Nanobody substitutions against a spore coat protein U domain

The site on this spore coat protein U domain-containing protein, from Bacteroidota, posed a mixed chemical problem. It offered a strand backbone available for hydrogen bonding, a polar surface rich in threonine and asparagine, and a hydrophobic stretch bordered by acidic residues. A nanobody had to suit all three at once. All structures and outcomes here were computed, and real binding may differ.

Target sequence: MCHQSKKQKNTSLKKQSKQKFKNQPKTNKMKKIIAIAAILTSTYAANAQVSSTATQTVNLNLSDAIELTFTGSGTATGTAVNLAFNTVNDYANGVTSAAQELKVRSNKNFTVTVKSSSTNFTYTGSTTPSPTMPVSGVLALKVTANGTSGTVASPFSTTAYSGLTSTNQNLISNGSRGGNQTFSVMYQATPGFSYPAGTYTTDVVYTATQL

Starting nanobody: QVQLVESGGGLVQAGDSLRLSCAASGRTFSTYSMGWFRQALGKEREFVAVIFSDESNTYYTDSVKGRFTISRDNAKNTVYLQMNSLKPEDTAVYYCARLISVTASKSRFSRSKRYWGQGTQVTVSS

Structure prediction before any mutation:
Amino acid sequence: MCHQSKKQKNTSLKKQSKQKFKNQPKTNKMKKIIAIAAILTSTYAANAQVSSTATQTVNLNLSDAIELTFTGSGTATGTAVNLAFNTVNDYANGVTSAAQELKVRSNKNFTVTVKSSSTNFTYTGSTTPSPTMPVSGVLALKVTANGTSGTVASPFSTTAYSGLTSTNQNLISNGSRGGNQTFSVMYQATPGFSYPAGTYTTDVVYTATQL
Amino acid sequence: QVQLVESGGGLVQAGDSLRLSCAASGRTFSTYSMGWFRQALGKEREFVAVIFSDESNTYYTDSVKGRFTISRDNAKNTVYLQMNSLKPEDTAVYYCARLISVTASKSRFSRSKRYWGQGTQVTVSS
Repeated sequence: MCHQSKKQKNTSLKKQSKQKFKNQPKTNKMKKIIAIAAILTSTYAANAQVSSTATQTVNLNLSDAIELTFTGSGTATGTAVNLAFNTVNDYANGVTSAAQELKVRSNKNFTVTVKSSSTNFTYTGSTTPSPTMPVSGVLALKVTANGTSGTVASPFSTTAYSGLTSTNQNLISNGSRGGNQTFSVMYQATPGFSYPAGTYTTDVVYTATQL
Repeated sequence: QVQLVESGGGLVQAGDSLRLSCAASGRTFSTYSMGWFRQALGKEREFVAVIFSDESNTYYTDSVKGRFTISRDNAKNTVYLQMNSLKPEDTAVYYCARLISVTASKSRFSRSKRYWGQGTQVTVSS
């Protein structure tokens, strides 16, 4: 405890009729120096010895992360999509594929673009010279599902097929970051009756770009 | 090593135009998507515009559509941002960036790295 002893002044006493002047307290009370020293030492030392902490800094060094995969294969390499023309009506009306689902995983918002890898299909077959079939006007896609929270970019839509070219076109604009941002497409091929038998091949290339 | 150096910032009045330039060092500039971002005081850096490696395909954040145009000159390794009808809310430090892209196809996979420039200040007074 301690502290306080002290005191007082006594000036006032002077006054008056009672010889205040003689009322001066002495002194001795002044200075219980001991009390001051005790207070100072006890206050400072309490926490330094009793509470010891050890800290370790953990740095999480996150990078920009983006991945684009076909969900069917689980990789960025898709399986082949085969459009078989088996009947005359297939040539007259065209053939559509099953849905193809892709997934973007990204820690930032993103845009998806699409193109064919070539201007013309690569022909495999017995006709010589090899026929030329442009991708433009023959191969189209439609977005059949959009789970990215982004916008399907015109001229692509969810209601109609739109043609592919070898120049990148916006497909999904401003998809939201996340670990499960999916979209699906269906292909349609409409070669008509102008091309001989054989296999006509191109790749469809999807690109996701972080914004 | 890739370096990006922005220029063309400055102080202008609302309604004025500015053209920002970004000079890129390094080879294969034409194969990368390039973008502009901006950071206003006290805010996070935000996307403004991208031009994809095929030069004709672009995308803009909604607040700049119709006013800003991104372009590139692959012969000069340069990307531009033409900013028209500037508003006080366009005031920011503008950053050029080389963007990250990944592809998916039957036969192809690729990934690029993001690089940033140092930024150029644009101030639009009312």

Numbering is sequential along each chain, not by an antibody scheme, and residues belong to the binder unless marked as the target's. In the starting model, CDR3 lay along a target strand, with I100, V102 and A104 making backbone hydrogen bonds to target Q210, A208 and Y206. CDR2 covered the polar surface around target N170, while framework residues F37 and F47 rested against target L211.

1. The model suggested that F52→H + N57→D + S101→E left affinity higher than in the starting design. In CDR2, H52 gave up contact with target T111 but hydrogen-bonded to target N170, whose backbone now bonded to D57. In CDR3, E101 kept the bond to target T209 and also reached target T207. A better match to this polar surface may explain the gain, and all three substitutions were carried forward.

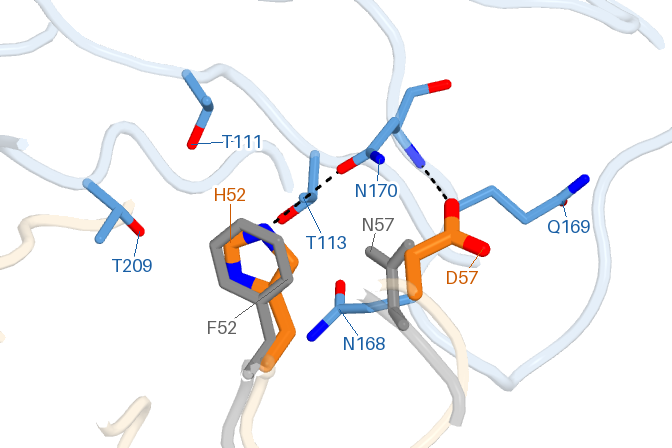
F52→H + N57→D near target T111, T113 and N170, with old side chains gray, new ones orange and target residues blue. These views use one predicted model apiece and draw its polar contacts as dashes; the text goes by what most predictions agree on, which may be fewer bonds.

2. The best design so far was changed by H52→F + R114→Y, and severe impairment of binding was predicted. The model could not place this binder reliably. Phenylalanine had already occupied position 52 at the start, so suspicion fell on CDR3, where tyrosine could not reproduce the salt bridge from R114 to target D64.

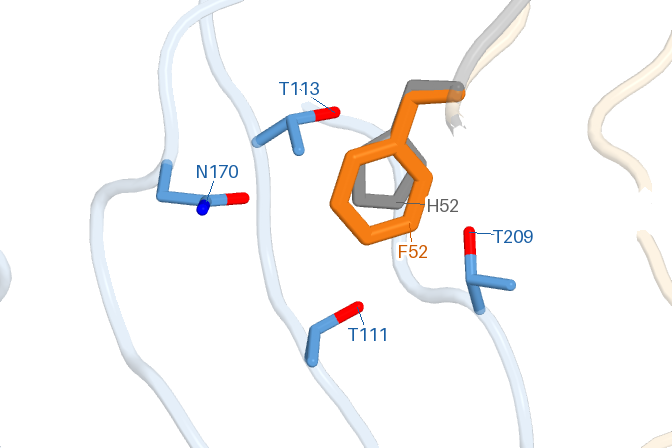
H52→F laid onto the earlier design's pose, near target T111, T113, N170 and T209.

3. Once S53→L + Y59→S were introduced in CDR2, the nanobody became a much weaker predicted binder, with no dependable placement. S53 had only grazed target N168, whereas Y59 had covered target T111, S173, N174 and L211. Losing that broad ring was a plausible cause, although crowding by leucine could not be excluded.

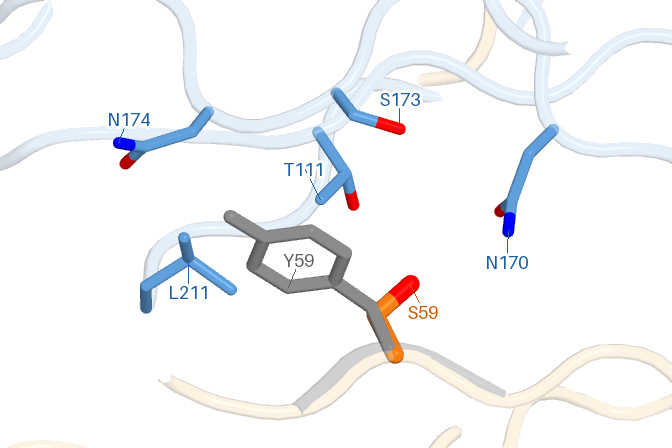
Y59→S laid onto the earlier design's pose, near target T111, S173, N174 and L211.

4. The model put affinity far lower after A104→V + S107→R in CDR3. V104 preserved the backbone bond to target Y206 and the contacts with target L68 and F70. R107 lost serine's hydrogen bond to target D203, and neighbouring residues let go of target G78 and A80. The long arginine may have disturbed this part of the loop.

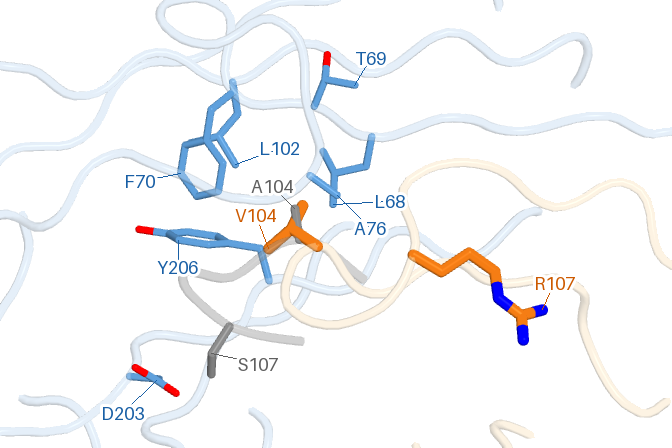
A104→V + S107→R with target L68, F70, A76, D203 and Y206.

5. CDR3 was changed by I100→K + F109→T, and the expected result was enhanced binding. K100 kept the backbone bond to target Q210 and lay against target I66 as well as D64, an acidic neighbour that may suit lysine. T109 still met target A76. Elsewhere, R111 gained a salt bridge to target E67, and R114 bonded to the backbone of target Q210. This became the best design so far.

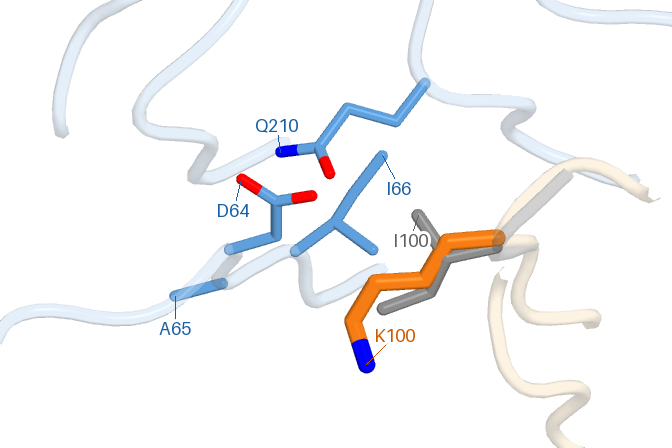
I100→K beside target D64, A65, I66 and Q210.

6. With E101→D + S105→E + S107→R in CDR3, the nanobody became a far weaker binder in the model. The shorter D101 lost the hydrogen bond to target T209, E105 lost a backbone bond to target G78, and R107 again gave up target D203. Arginine at 107 had now appeared in two large setbacks, though never alone.

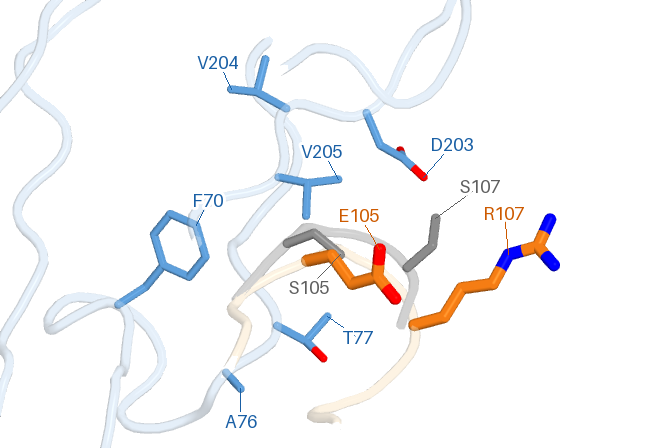
S105→E + S107→R near target A76, T77, D203 and V205.

7. The model suggested that H52→F + K100→A left affinity about where it was. F52 lost the hydrogen bond to target N170, but D57 gained one. A100 lost target I66 while keeping its backbone pairing. Neither original side chain seemed essential, which strengthened the case against R114→Y in design 2. Design 5 remained the best design so far.

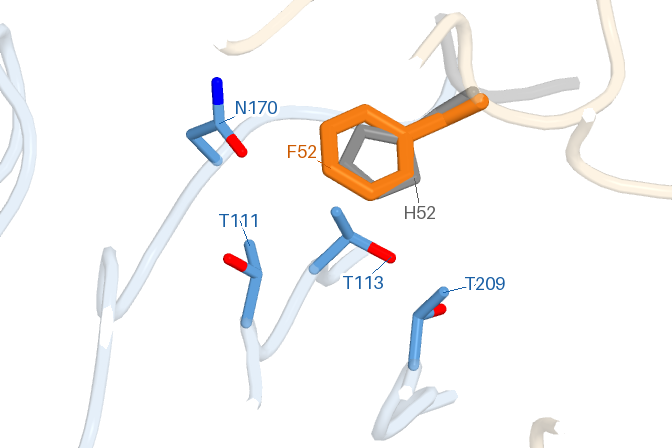
H52→F among target T111, T113, N170 and T209.

8. The binder received S56→Q + S105→M, and a large impairment of computed binding followed. In CDR2, S56 had touched target T167 and bonded to the backbone of target N168, whereas glutamine made no lasting contact. In CDR3, M105 stayed against target V205 but lost the backbone bond to target G78. Either site may favor serine's small size.

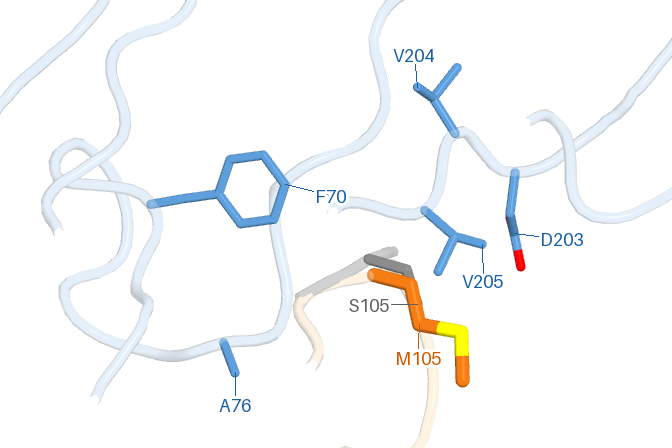
S105→M near target F70, A76, D203 and V205.

9. Once K106→N + R111→P entered CDR3, the nanobody was predicted to bind much more weakly. N106 only skimmed target T79 and A80, where lysine had rested, and P111 lost the salt bridge to target E67. Proline also restricts the backbone, which might explain why T109 left target A76.

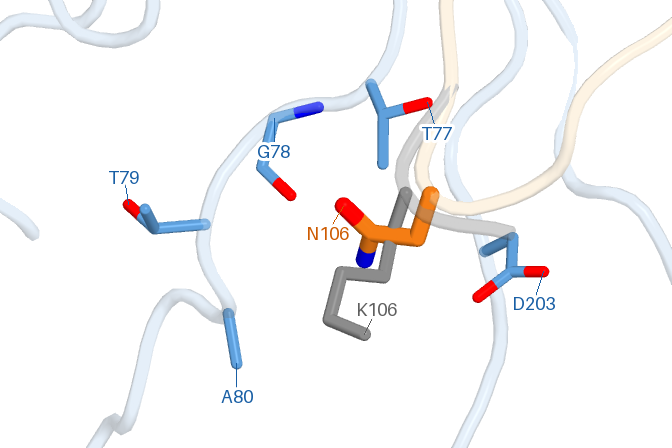
K106→N beside target T77, G78, T79, A80 and D203.

10. The model indicated that D57→V + L99→M + A104→V raised affinity. V57 lay against target N168 and Q169, M99 kept leucine's contact with target T209, and V104 placed more hydrocarbon against target L68 and F70. T103 and R114 gained hydrogen bonds to target T207 and Q210, while CDR2 lost several polar links, including those of H52 and D57 to target N170. A better CDR3 fit may have outweighed those losses. All three substitutions passed into the best design so far.

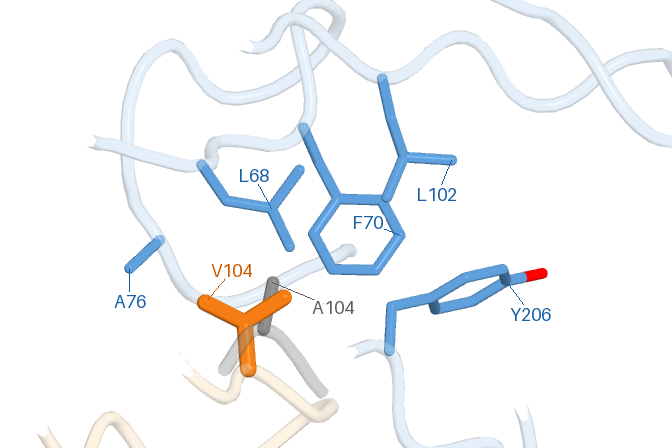
A104→V among target L68, F70, A76, L102 and Y206.

11. The binder was altered by S33→R + V104→E + T109→L, and modelled binding suffered greatly. In CDR1, R33 gained hydrogen bonds to target T113, N168 and T209, but H52 and V57 lost contacts. E104 lost target F70, and position 109 stayed off the target. A carboxylate in hydrophobic surroundings was a likely cost, and arginine may also have crowded CDR2.

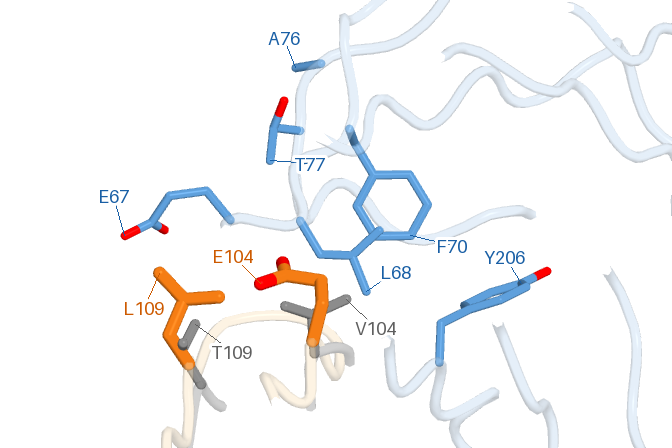
V104→E + T109→L with target L68, F70, A76 and Y206.

12. With V102→I + V104→I in CDR3, the predicted binding was neither tighter nor weaker. Both backbone pairings survived. I102 added target E67 and I104 added target T69 and A76, while R114 lost a hydrogen bond to target Q210. The hydrophobic stretch apparently accepted extra bulk without rewarding it, and the valines stayed.

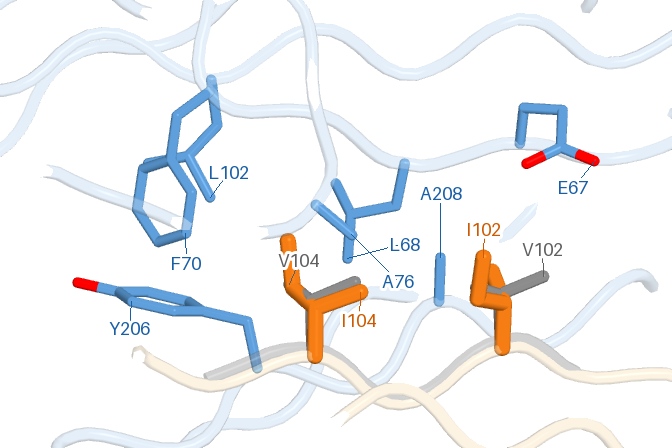
V102→I + V104→I along target E67, L68, F70, Y206 and A208.

13. The model suggested that H52→R + R111→I left affinity lower than before. R52 hydrogen-bonded to target T113 and T209, but its CDR2 neighbours lost target Q169 and N174. I111 gave up the salt bridge to target E67. Together with design 9, this suggested that the bridge mattered, although neither design isolated it.

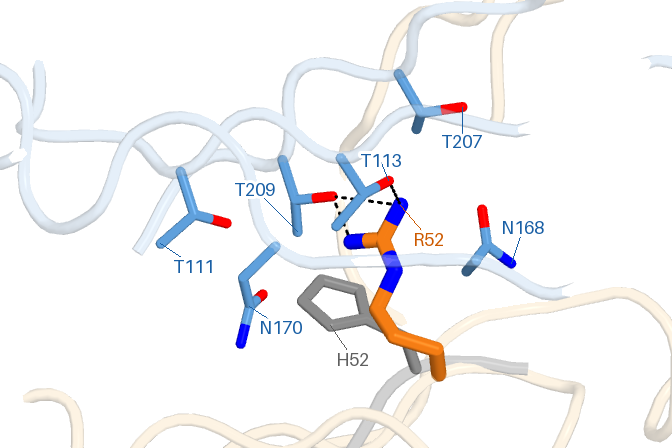
H52→R near target T111, T113, N170 and T209.

14. The binder was changed by H52→Y + V57→N + S107→N, with no net effect on expected binding. Y52 hydrogen-bonded to target T111 and N170, N57 bonded to target N168 and N170, and N107 brushed target T77. The new bonds may only have repaid the cost of taking polar groups out of water. None of the substitutions was kept.

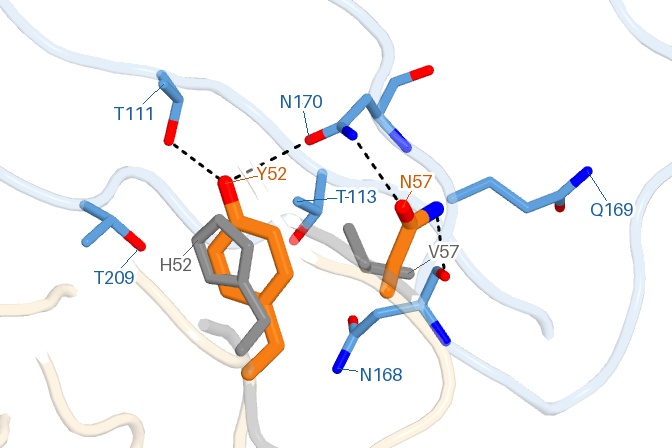
H52→Y + V57→N near target T111, N168, Q169 and N170.

15. Once V50→E + S53→F + E101→W were introduced, the nanobody became a far weaker predicted binder, and its position on the target was uncertain. V50 and S53 in CDR2 had made only glancing contact with target L211 and N168, while E101 had bonded to target T209. Charge beside a leucine or crowding by either ring could have been responsible, but no reliable new contacts were available to tell.

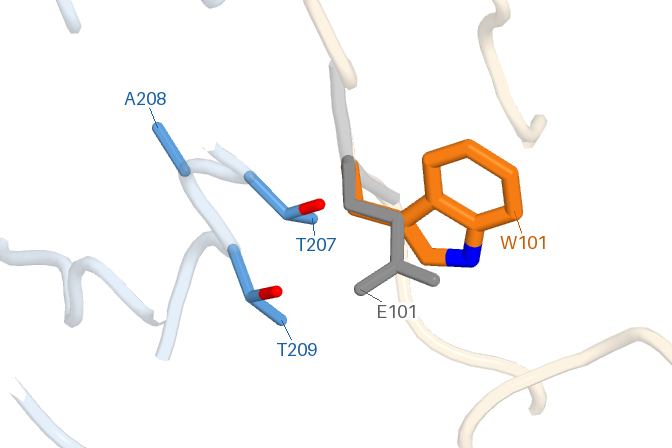
E101→W beside target T207, A208 and T209.

16. Computed affinity stayed about level after T31→L + V57→N + K106→S. L31 in CDR1 remained clear of the target, and N57 bonded to target N170. S106 replaced lysine's light contacts with a hydrogen bond to target D203, as S107 gained one too, while T103 lost packing against target T207. Added hydrogen bonds again brought no advantage, and the best design so far stood.

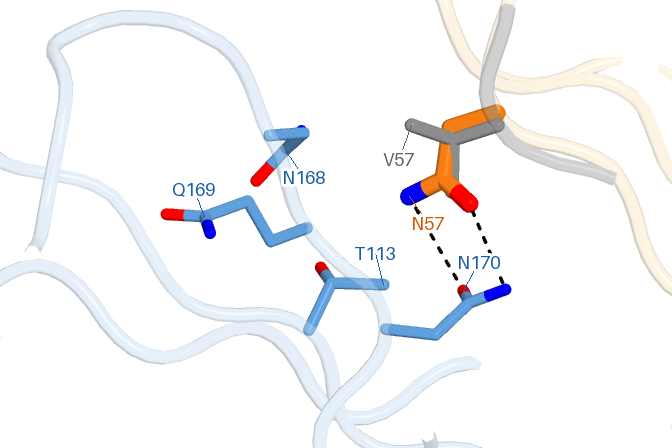
V57→N near target T113, N168, Q169 and N170.

17. The binder took H52→Y + K100→R + R108→S, and essentially no change in binding was predicted. Y52 again bonded to target T111 and N170, while its neighbours lost target Q169 and N174. R100 kept lysine's contacts and also leaned on target Q210, and position 108 had no persistent contact in either form. Gains and losses seemed to cancel, and these substitutions were not retained.

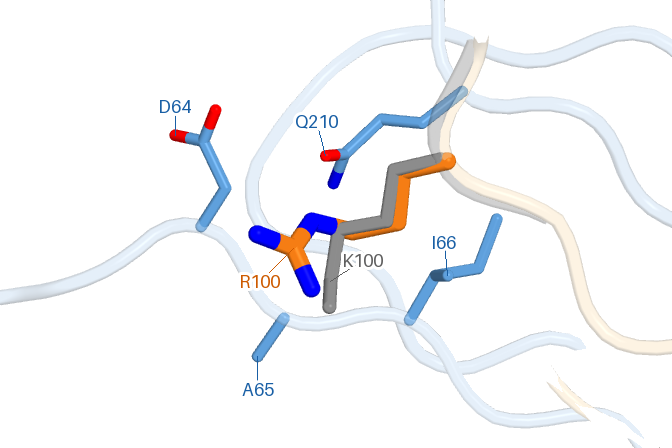
K100→R beside target D64, A65, I66 and Q210.

Design 10 was the best overall and was predicted to bind far better than the start, with a confidently modelled interface. It carried F52→H + N57→V + L99→M + I100→K + S101→E + A104→V + F109→T.

Final sequence: QVQLVESGGGLVQAGDSLRLSCAASGRTFSTYSMGWFRQALGKEREFVAVIHSDESVTYYTDSVKGRFTISRDNAKNTVYLQMNSLKPEDTAVYYCARMKEVTVSKSRTSRSKRYWGQGTQVTVSS

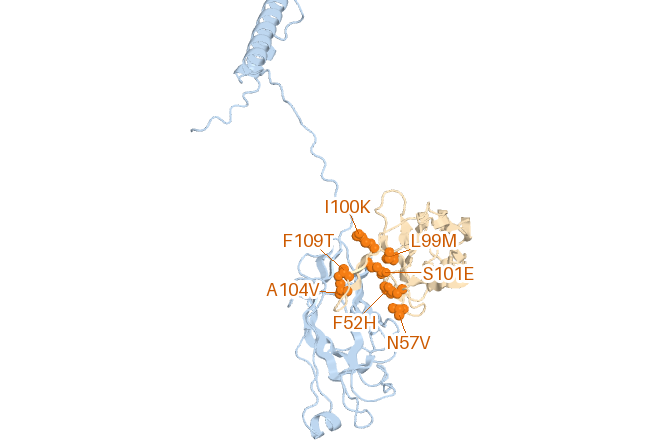
The whole final complex, with the target pale blue, the binder pale orange and side chains that differ from the start as orange spheres.

The predictions favored a CDR3 that paired its backbone at positions 100, 102 and 104 with target Q210, A208 and Y206. Valine or isoleucine at 102 and 104 suited target I66, L68 and F70, whereas position 100 accepted lysine, arginine or alanine. Between them, polar E101 and T103 bonded to target T209 and T207. Arginines at 111 and 114 matched target E67 and D64, and aromatic F37, F47 and Y59 gathered around target L211. Positions 52 and 57 were more permissive: histidine, phenylalanine or tyrosine served at 52 and valine or asparagine at 57, with no evident reward for extra hydrogen bonds.

Because substitutions always came in groups, what to avoid remained an inference. The predictions disfavored designs that removed R111, R114 or the Y59 ring, put a carboxylate at 104 or arginine at 107, or enlarged the serines at 53, 56 and 105.